Biochemist: The target is an HMA domain-containing protein from Algoriphagus.

Target sequence: MGCDSINSKISKIYPSENLESEVPFIIIPNAGCPGCISSAENLLIKYRGSNCINFYLTRVVSKKKLKIKLGYDVLEYENIVLDSLDILSEVNVSGFYPVIIYPDNSYFEISPDYPNAVNELEGYLEHNCHDIER

Starting binder: SSLLLGKIKLSRRGKRRLIRRIRREIERTWNREARKEKRRFKRETKGAGEKGVIKAVLESIRRLNRIRRELLRTKRRLIREVRNN

Computed backbone of the complex, before any changes:
């Protein structure tokens, strides 16, 4: 009863179809452009727990080192997702640069070739998000 | 688990054990769903061009994020129920 009841409550999880594609994602690789990654990680620290932006951490080798770098509670935030099975290892997405993905599926690298990426994202959040407190 | 908790008063040690079990089952469920998504991703991208792969990646990330949000909400609710026992 107890174990099966817990599994039953968990297995009924389904995404809300009304909330699909409503906020940006940032994909952050474990290694690559150091300044670019630092910029994306600063965004993660600023917006962790927000309902207005999500983060996807990929190619992570060590959860322990990740928690030391980003906080021991980093994986407890609703808006931070770990790519634990390395789904992106077989594709060429966010291999060297972090990537910002907007609700319309447009995407932009955080890279020297697109220096306004972070400023444009923060402008988007200022205009479209009312949950951010501080 | 809330049916069980409503009928049985847990010691402090019993509460800690059940919370650890809840955390473990949430993690197991997340890993299972991530594995299902990886298999779906591989099927959907077999023979696809680069743009098709990128689109599939974005959809996979969105599906996984929705599942994780619900798992964390469920985890927090179940832990709260145990603590309020």
């Amino acid at each position: 009863m107890g174990c099966d009841s817990i599994n039953s409550k968990i297995s009924k999880i389904y995404p809300s179809e009304n909330l699909e594609s409503e906020v940006p994602f940032i994909i952050i690789p474990n290694a690559g452009c150091p300044g670019c990654i630092s910029s994306a990680e600063n965004l993660l620290i600023k917006y962790r727990g927000s309902n207005c932006i999500n983060f996807y951490l990929t190619r992570v080798v060590s959860k322990k080192k990740l928690k030391i770098k980003l906080g021991y509670d980093v994986l407890e935030y609703e808006n931070i997702v770990l790519d634990s099975l390395d789904i992106l290892s077989e594709v060429n997405v966010s291999g060297f640069y972090p990537v910002i993905i907007y609700p319309d599926n447009s995407y932009f690298e955080i890279s020297p070739d697109y220096p306004n990426a972070v400023n444009e994202l923060e402008g988007y959040l200022e205009h479209n998000c009312h949950d951010i407190e501080r | 688990s809330s049916l069980l908790l409503g009928k049985i008063k847990l010691s402090r040690r019993g509460k800690r054990r059940l919370i650890r079990r809840i955390r473990r089952e949430i993690e197991r469920t997340w890993n299972r769903e991530a594995r299902k998504e990886k298999r779906r991703f591989k099927r959907e991208t077999k023979g696809a061009g680069e743009k098709g792969v990128i689109k599939a990646v974005l959809e996979s990330i969105r599906r996984l994020n929705r599942i994780r949000r619900e798992l964390l909400r469920t985890k927090r609710r179940l832990i709260r129920e145990v603590r309020n026992n």

Structural biologist: Every structure and outcome here is computed, with no laboratory measurement behind it.

Biochemist: Does R to N at position 69 make the binder stick better?

Structural biologist: No, predicted binding gets worse. In the binder's second helix, R69 forms a salt bridge with target E78 and hydrogen bonds to target N51 and N54. Short, neutral asparagine probably cannot replace those links, and the variant has no reliable placement.

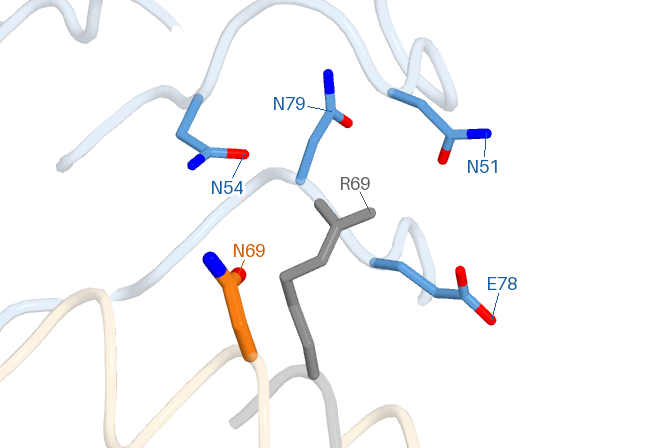
R to N at position 69 near target N51, N54, E78 and N79, with the old side chain gray, the new one orange and target residues blue. In every panel, a dashed line is a polar contact in that particular model; the text counts only contacts that most of the models share.

Biochemist: After E to K at position 81, does it bind more or less avidly?

Structural biologist: Less avidly, the prediction suggests. Binder E81, in the second helix, only grazes target K9. Lysine may bring like charges together there, though the resulting complex is too uncertain to tell.

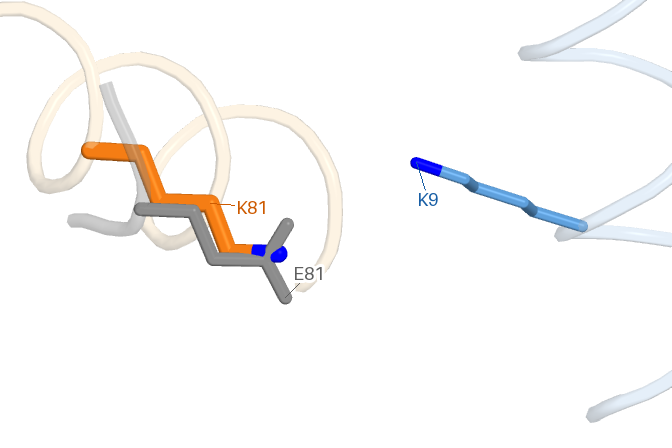
E to K at position 81, with target K9.

Biochemist: Does N to G at position 31 retain, exceed or fall short of the starting design's binding?

Structural biologist: It is predicted to fall short, with no clear docking arrangement. Binder N31 just brushes target S84 and L85, so there is little contact to lose. Glycine's flexibility may instead unsettle the first helix.

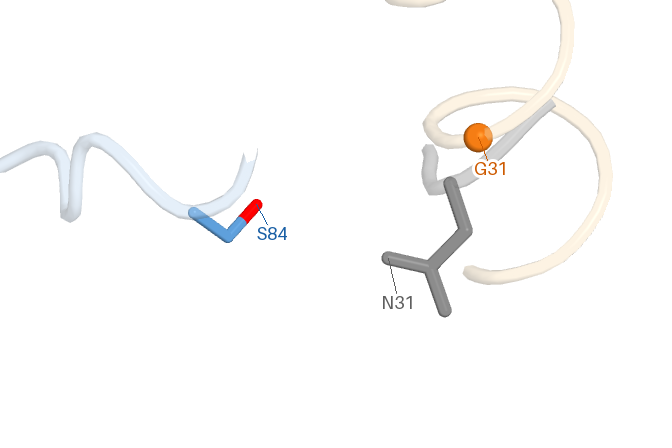
N to G at position 31, with target S84.

Biochemist: Would E to A at position 27 make the binder better?

Structural biologist: Probably not; the modelled outcome is worse. E27, in the binder's first helix, has no persistent contact with the target, yet the alanine variant cannot be placed with confidence. The contacts do not explain this.

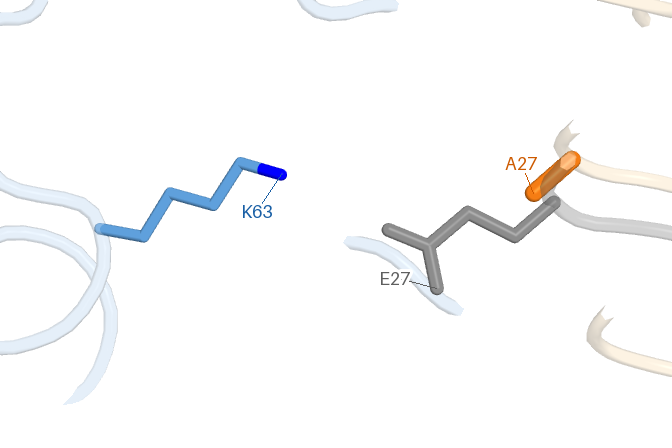
E to A at position 27, with target K63.

Biochemist: And how well does it bind after E to R at position 27?

Structural biologist: Less well than the starting design, by prediction, and again its placement is uncertain. Both replacements remove a negative charge, so a longer-range attraction, perhaps to target K63, could matter. That is only an inference.

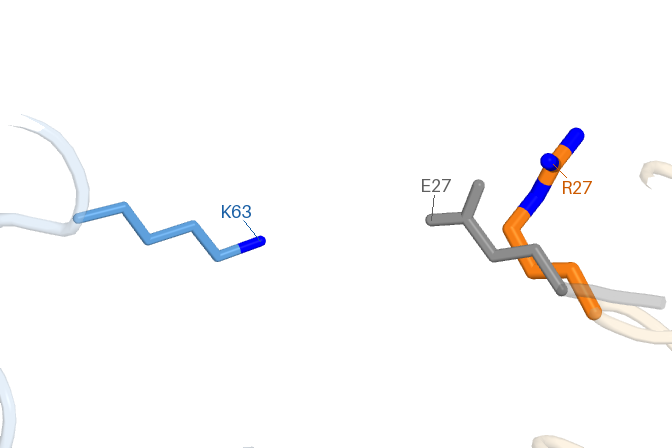
E to R at position 27, with target K63.

Biochemist: Is K to Y at position 75 an improvement?

Structural biologist: No, it is a predicted step backward. K75, in the binder's second helix, forms a salt bridge with target E76. Uncharged tyrosine cannot keep that pairing, which may be why no convincing complex emerges.

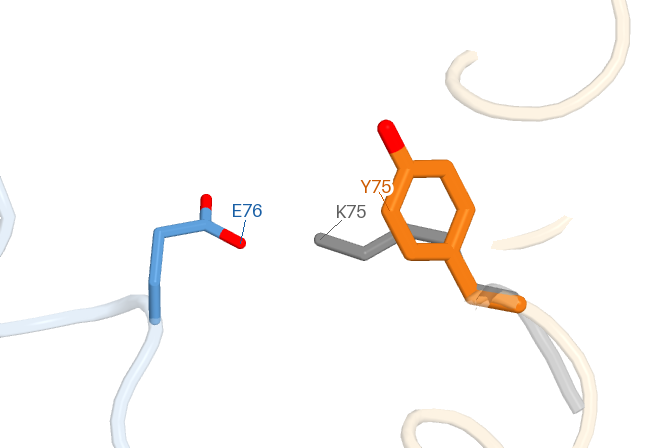
K to Y at position 75, with target E76 and the variant laid onto the earlier design's pose.

Biochemist: Does W to M at position 30 strengthen binding?

Structural biologist: No, it is expected to weaken it. Binder W30 rests against target V81 from the first helix. Methionine is also hydrophobic, but its thin, flexible chain may be a poor stand-in for a broad ring. Where this variant sits is unresolved.

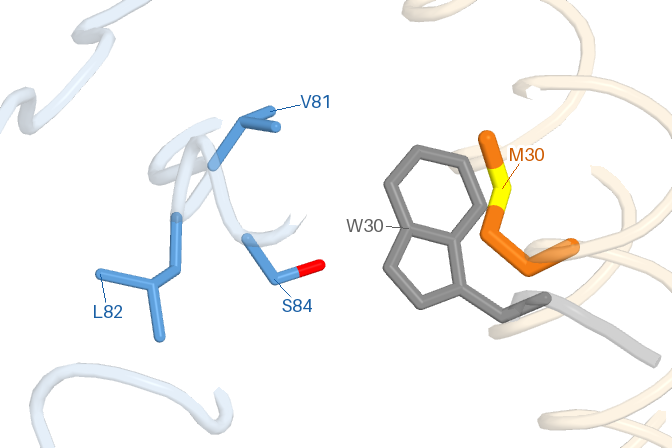
W to M at position 30, with target V81, L82 and S84.

Biochemist: With N to D at position 65, is binding more or less avid?

Structural biologist: Less avid, it seems from the prediction, which finds no dependable fit. N65, in the binder's second helix, lies against F25 and V81 on the target's strands. Aspartate is similar in size, but its charge is probably costly beside those nonpolar groups and near target E78.

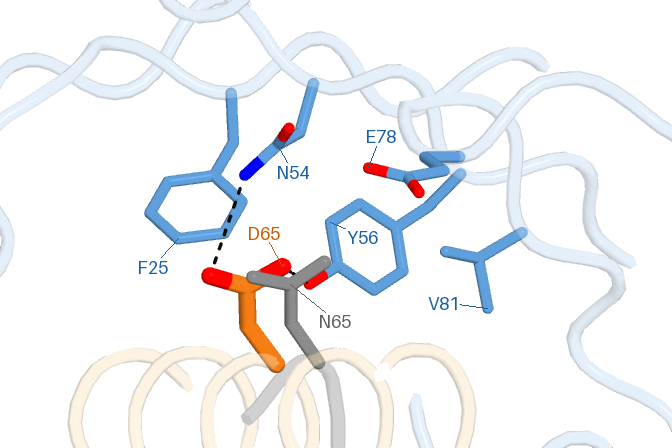
N to D at position 65, with target F25, N54, Y56, E78 and V81.

Biochemist: Does R to S at position 62 match, beat or trail the starting design?

Structural biologist: It trails far behind in predicted binding. From the second helix, binder R62 touches target S21 and hydrogen bonds to target N105 and the backbone of Y102. Serine is probably too short to cover that surface, and the variant's position becomes doubtful.

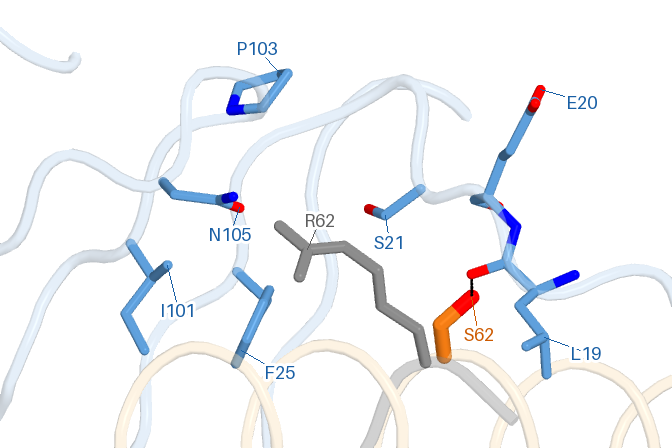
R to S at position 62, with target residues including S21, F25 and N105.

Biochemist: Would N to Q at position 65 make a better binder?

Structural biologist: Probably, yes, and by a large predicted margin. Glutamine keeps asparagine's contacts with target F25 and V81, reaches target N54, and hydrogen bonds to the backbone of target E78. Its extra methylene seems to supply reach without aspartate's charge. Binder R69 and R73 also settle against E78, while binder V57 loses touch with target V93. This becomes the best design so far.

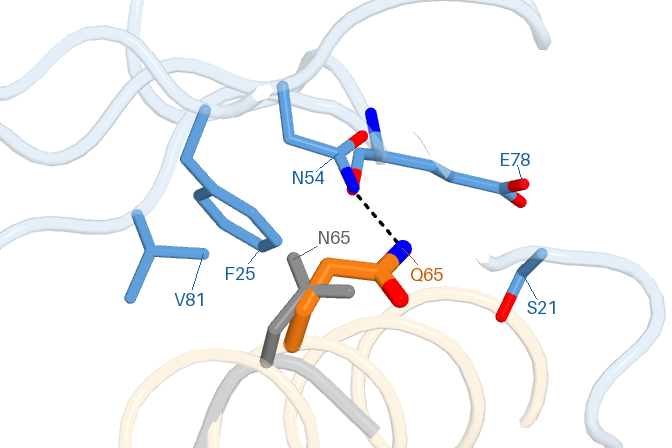
N to Q at position 65, with target S21, F25, N54, E78 and V81.

Biochemist: Building on Q65, how well does it bind after L to V at position 3?

Structural biologist: About as well as before, computationally. Neither residue makes lasting target contact from this loop at the binder's start. A salt bridge appears between binder K42 and target E90 without evident benefit, and leucine stays.

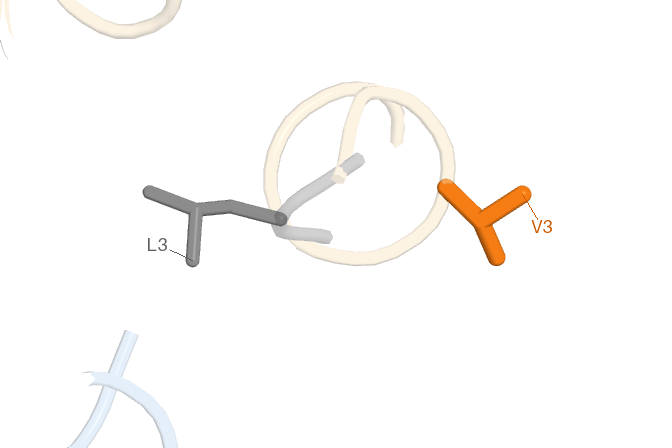
L to V at position 3, with the old binder laid onto the new pose and no target residue close enough to draw.

Biochemist: Is L to F at position 3 an improvement on the best design so far?

Structural biologist: No, it is predicted to be on par. The larger ring finds no regular partner on the target either. Binder E81 gains a salt bridge with target K9, but position 3 seems indifferent among these hydrophobic residues, so leucine remains.

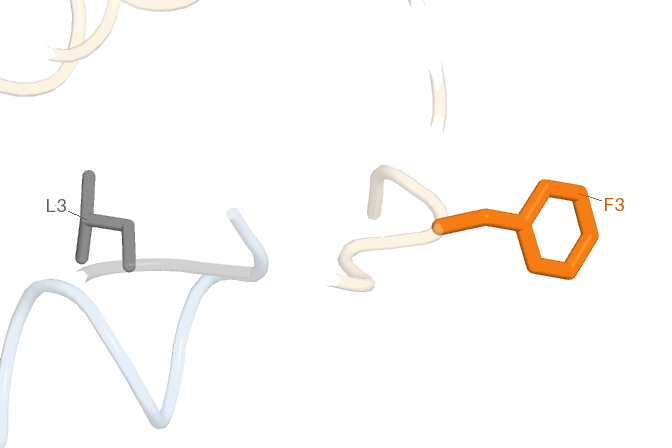
L to F at position 3, with the old binder laid onto the new pose and no target residue within drawing range.

Biochemist: Does L to P at position 71 help it stick?

Structural biologist: No, modelled binding is far worse, with no trustworthy arrangement of the pair. Binder L71 leans on target I13. Proline lacks leucine's reach and a backbone hydrogen-bond donor, so it probably both sacrifices that contact and distorts the second helix.

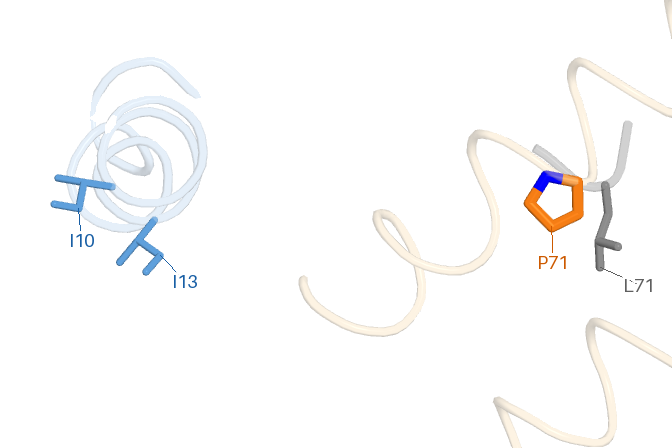
L to P at position 71, with target I10 and I13.

Biochemist: After F to L at position 41, is it a more or less avid binder?

Structural biologist: More avid, according to the prediction. F41, in the binder's first helix, presses against target I87, E90 and V91, whereas leucine only skims I87 and V91. Meanwhile, binder V57 regains target V93, so the smaller side chain may let the neighboring helix seat better. L41 joins Q65 in the best design so far.

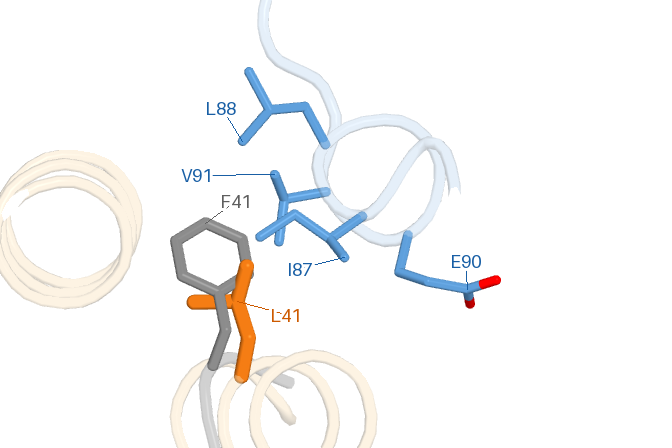
F to L at position 41, with target I87, L88, E90 and V91.

Biochemist: Does L to G at position 64 retain, exceed or fall short of that design's binding?

Structural biologist: The computed result falls short. Binder L64 lightly touches target Y56, V81 and I87. Glycine loses those contacts, and binder V57 parts from target V93. A gap in the hydrophobic face or a looser second helix could be responsible.

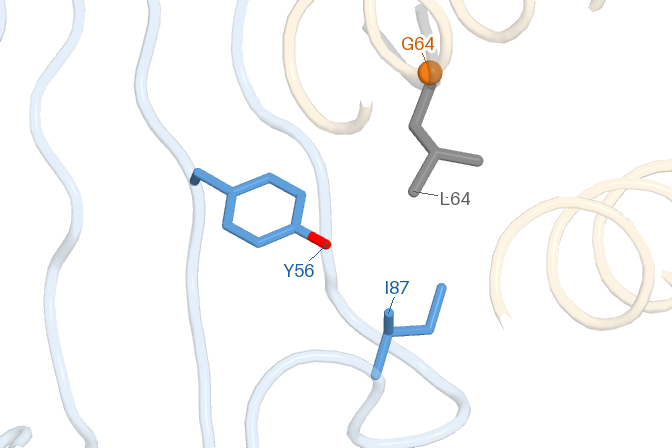
L to G at position 64, with target Y56 and I87.

Biochemist: Would R to Q at position 21 improve the binder?

Structural biologist: Probably not; predicted binding looks unchanged. R21, in the binder's first helix, touches target C3. Glutamine keeps that contact and adds target I6, but binder L71 loses target I13. These shifts may offset each other, and the substitution is not kept.

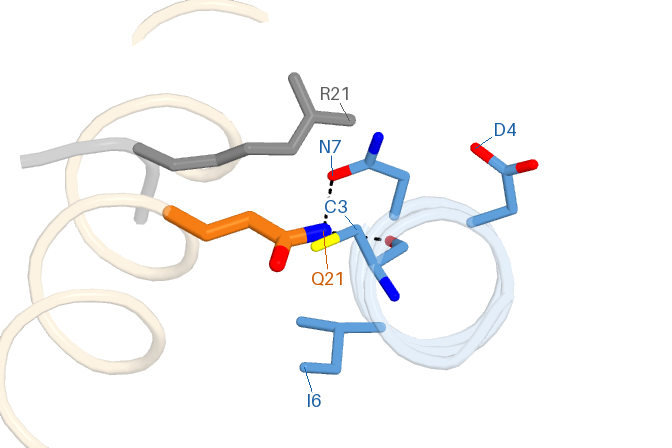
R to Q at position 21, with target C3, D4, I6 and N7.

Biochemist: How well does it bind after R to Q at position 62?

Structural biologist: Better than before, the model suggests. In the best design so far, binder R62 lies against target F25 and hydrogen bonds to target N105 and the backbone of Y102. Glutamine keeps only the F25 contact, while binder R76 gains a salt bridge with target E76. Those hydrogen bonds therefore look dispensable. Enough length to cover the surface may matter more, although serine was tried on a different background. Q62 is carried forward.

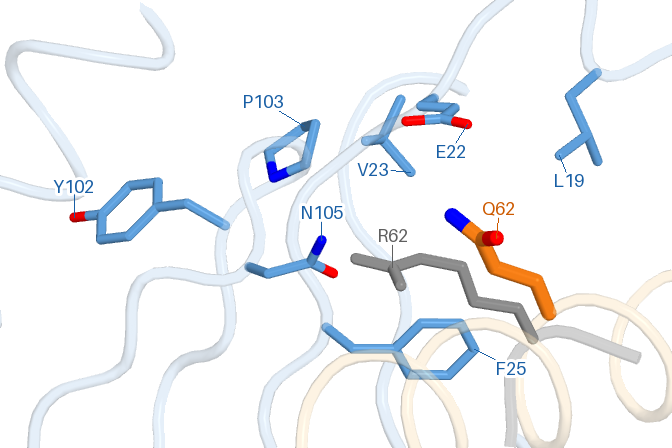
R to Q at position 62, with target residues including F25, Y102 and N105.

Biochemist: Is K to H at position 55 an improvement over that design?

Structural biologist: No, the two are on par in the predictions. K55, in the binder's second helix, rests against target N105, and histidine hydrogen bonds to it instead. Trading one modest contact for another apparently gains little, so lysine stays.

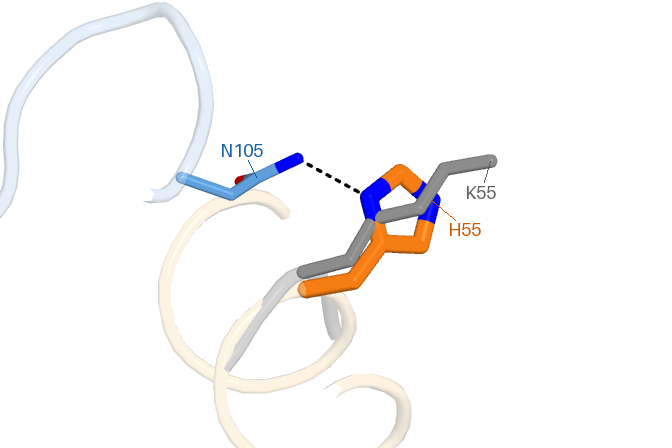
K to H at position 55, with target N105.

Biochemist: Which design comes out best overall?

Structural biologist: The one combining N to Q at position 65, F to L at position 41 and R to Q at position 62. Its predicted binding is far better than the starting design's, and its interface is modelled with confidence.

Final binder: SSLLLGKIKLSRRGKRRLIRRIRREIERTWNREARKEKRRLKRETKGAGEKGVIKAVLESIQRLQRIRRELLRTKRRLIREVRNN

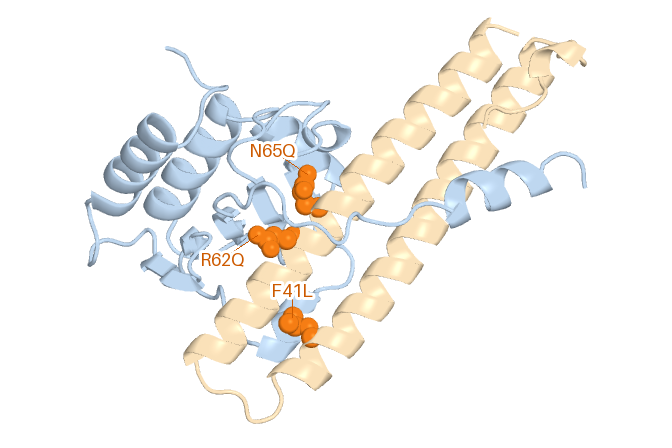
The whole final complex, with the target pale blue, the binder pale orange and side chains that differ from the start as orange spheres.

Biochemist: So what does this target want from a binder?

Structural biologist: The predictions favor a hydrophobic helical face with charged partners alongside. Binder I54, V57, L58, I61 and L64 cover the surface around target F25, Y56, V91, V93 and I101, although of these five only position 64 was varied. A broad ring at binder position 30 suits target V81, and leucine at 71 suits target I13. At 41, leucine is preferred to bulkier phenylalanine.

Beside target F25, neutral glutamine is the favored residue among those tried at both 62 and 65, and at 65 it reaches the backbone of target E78. Positive side chains at binder positions 69, 73, 75 and 76 complement target E76 and E78. Positions 3, 21 and 55 tolerate the substitutions tried.

The predictions argue against glycine or proline within the helices, serine at 62, aspartate at 65, and replacing the positive residues at 69 and 75 or the glutamates at 27 and 81. They also suggest that an extra hydrogen bond or salt bridge does not by itself make a design better.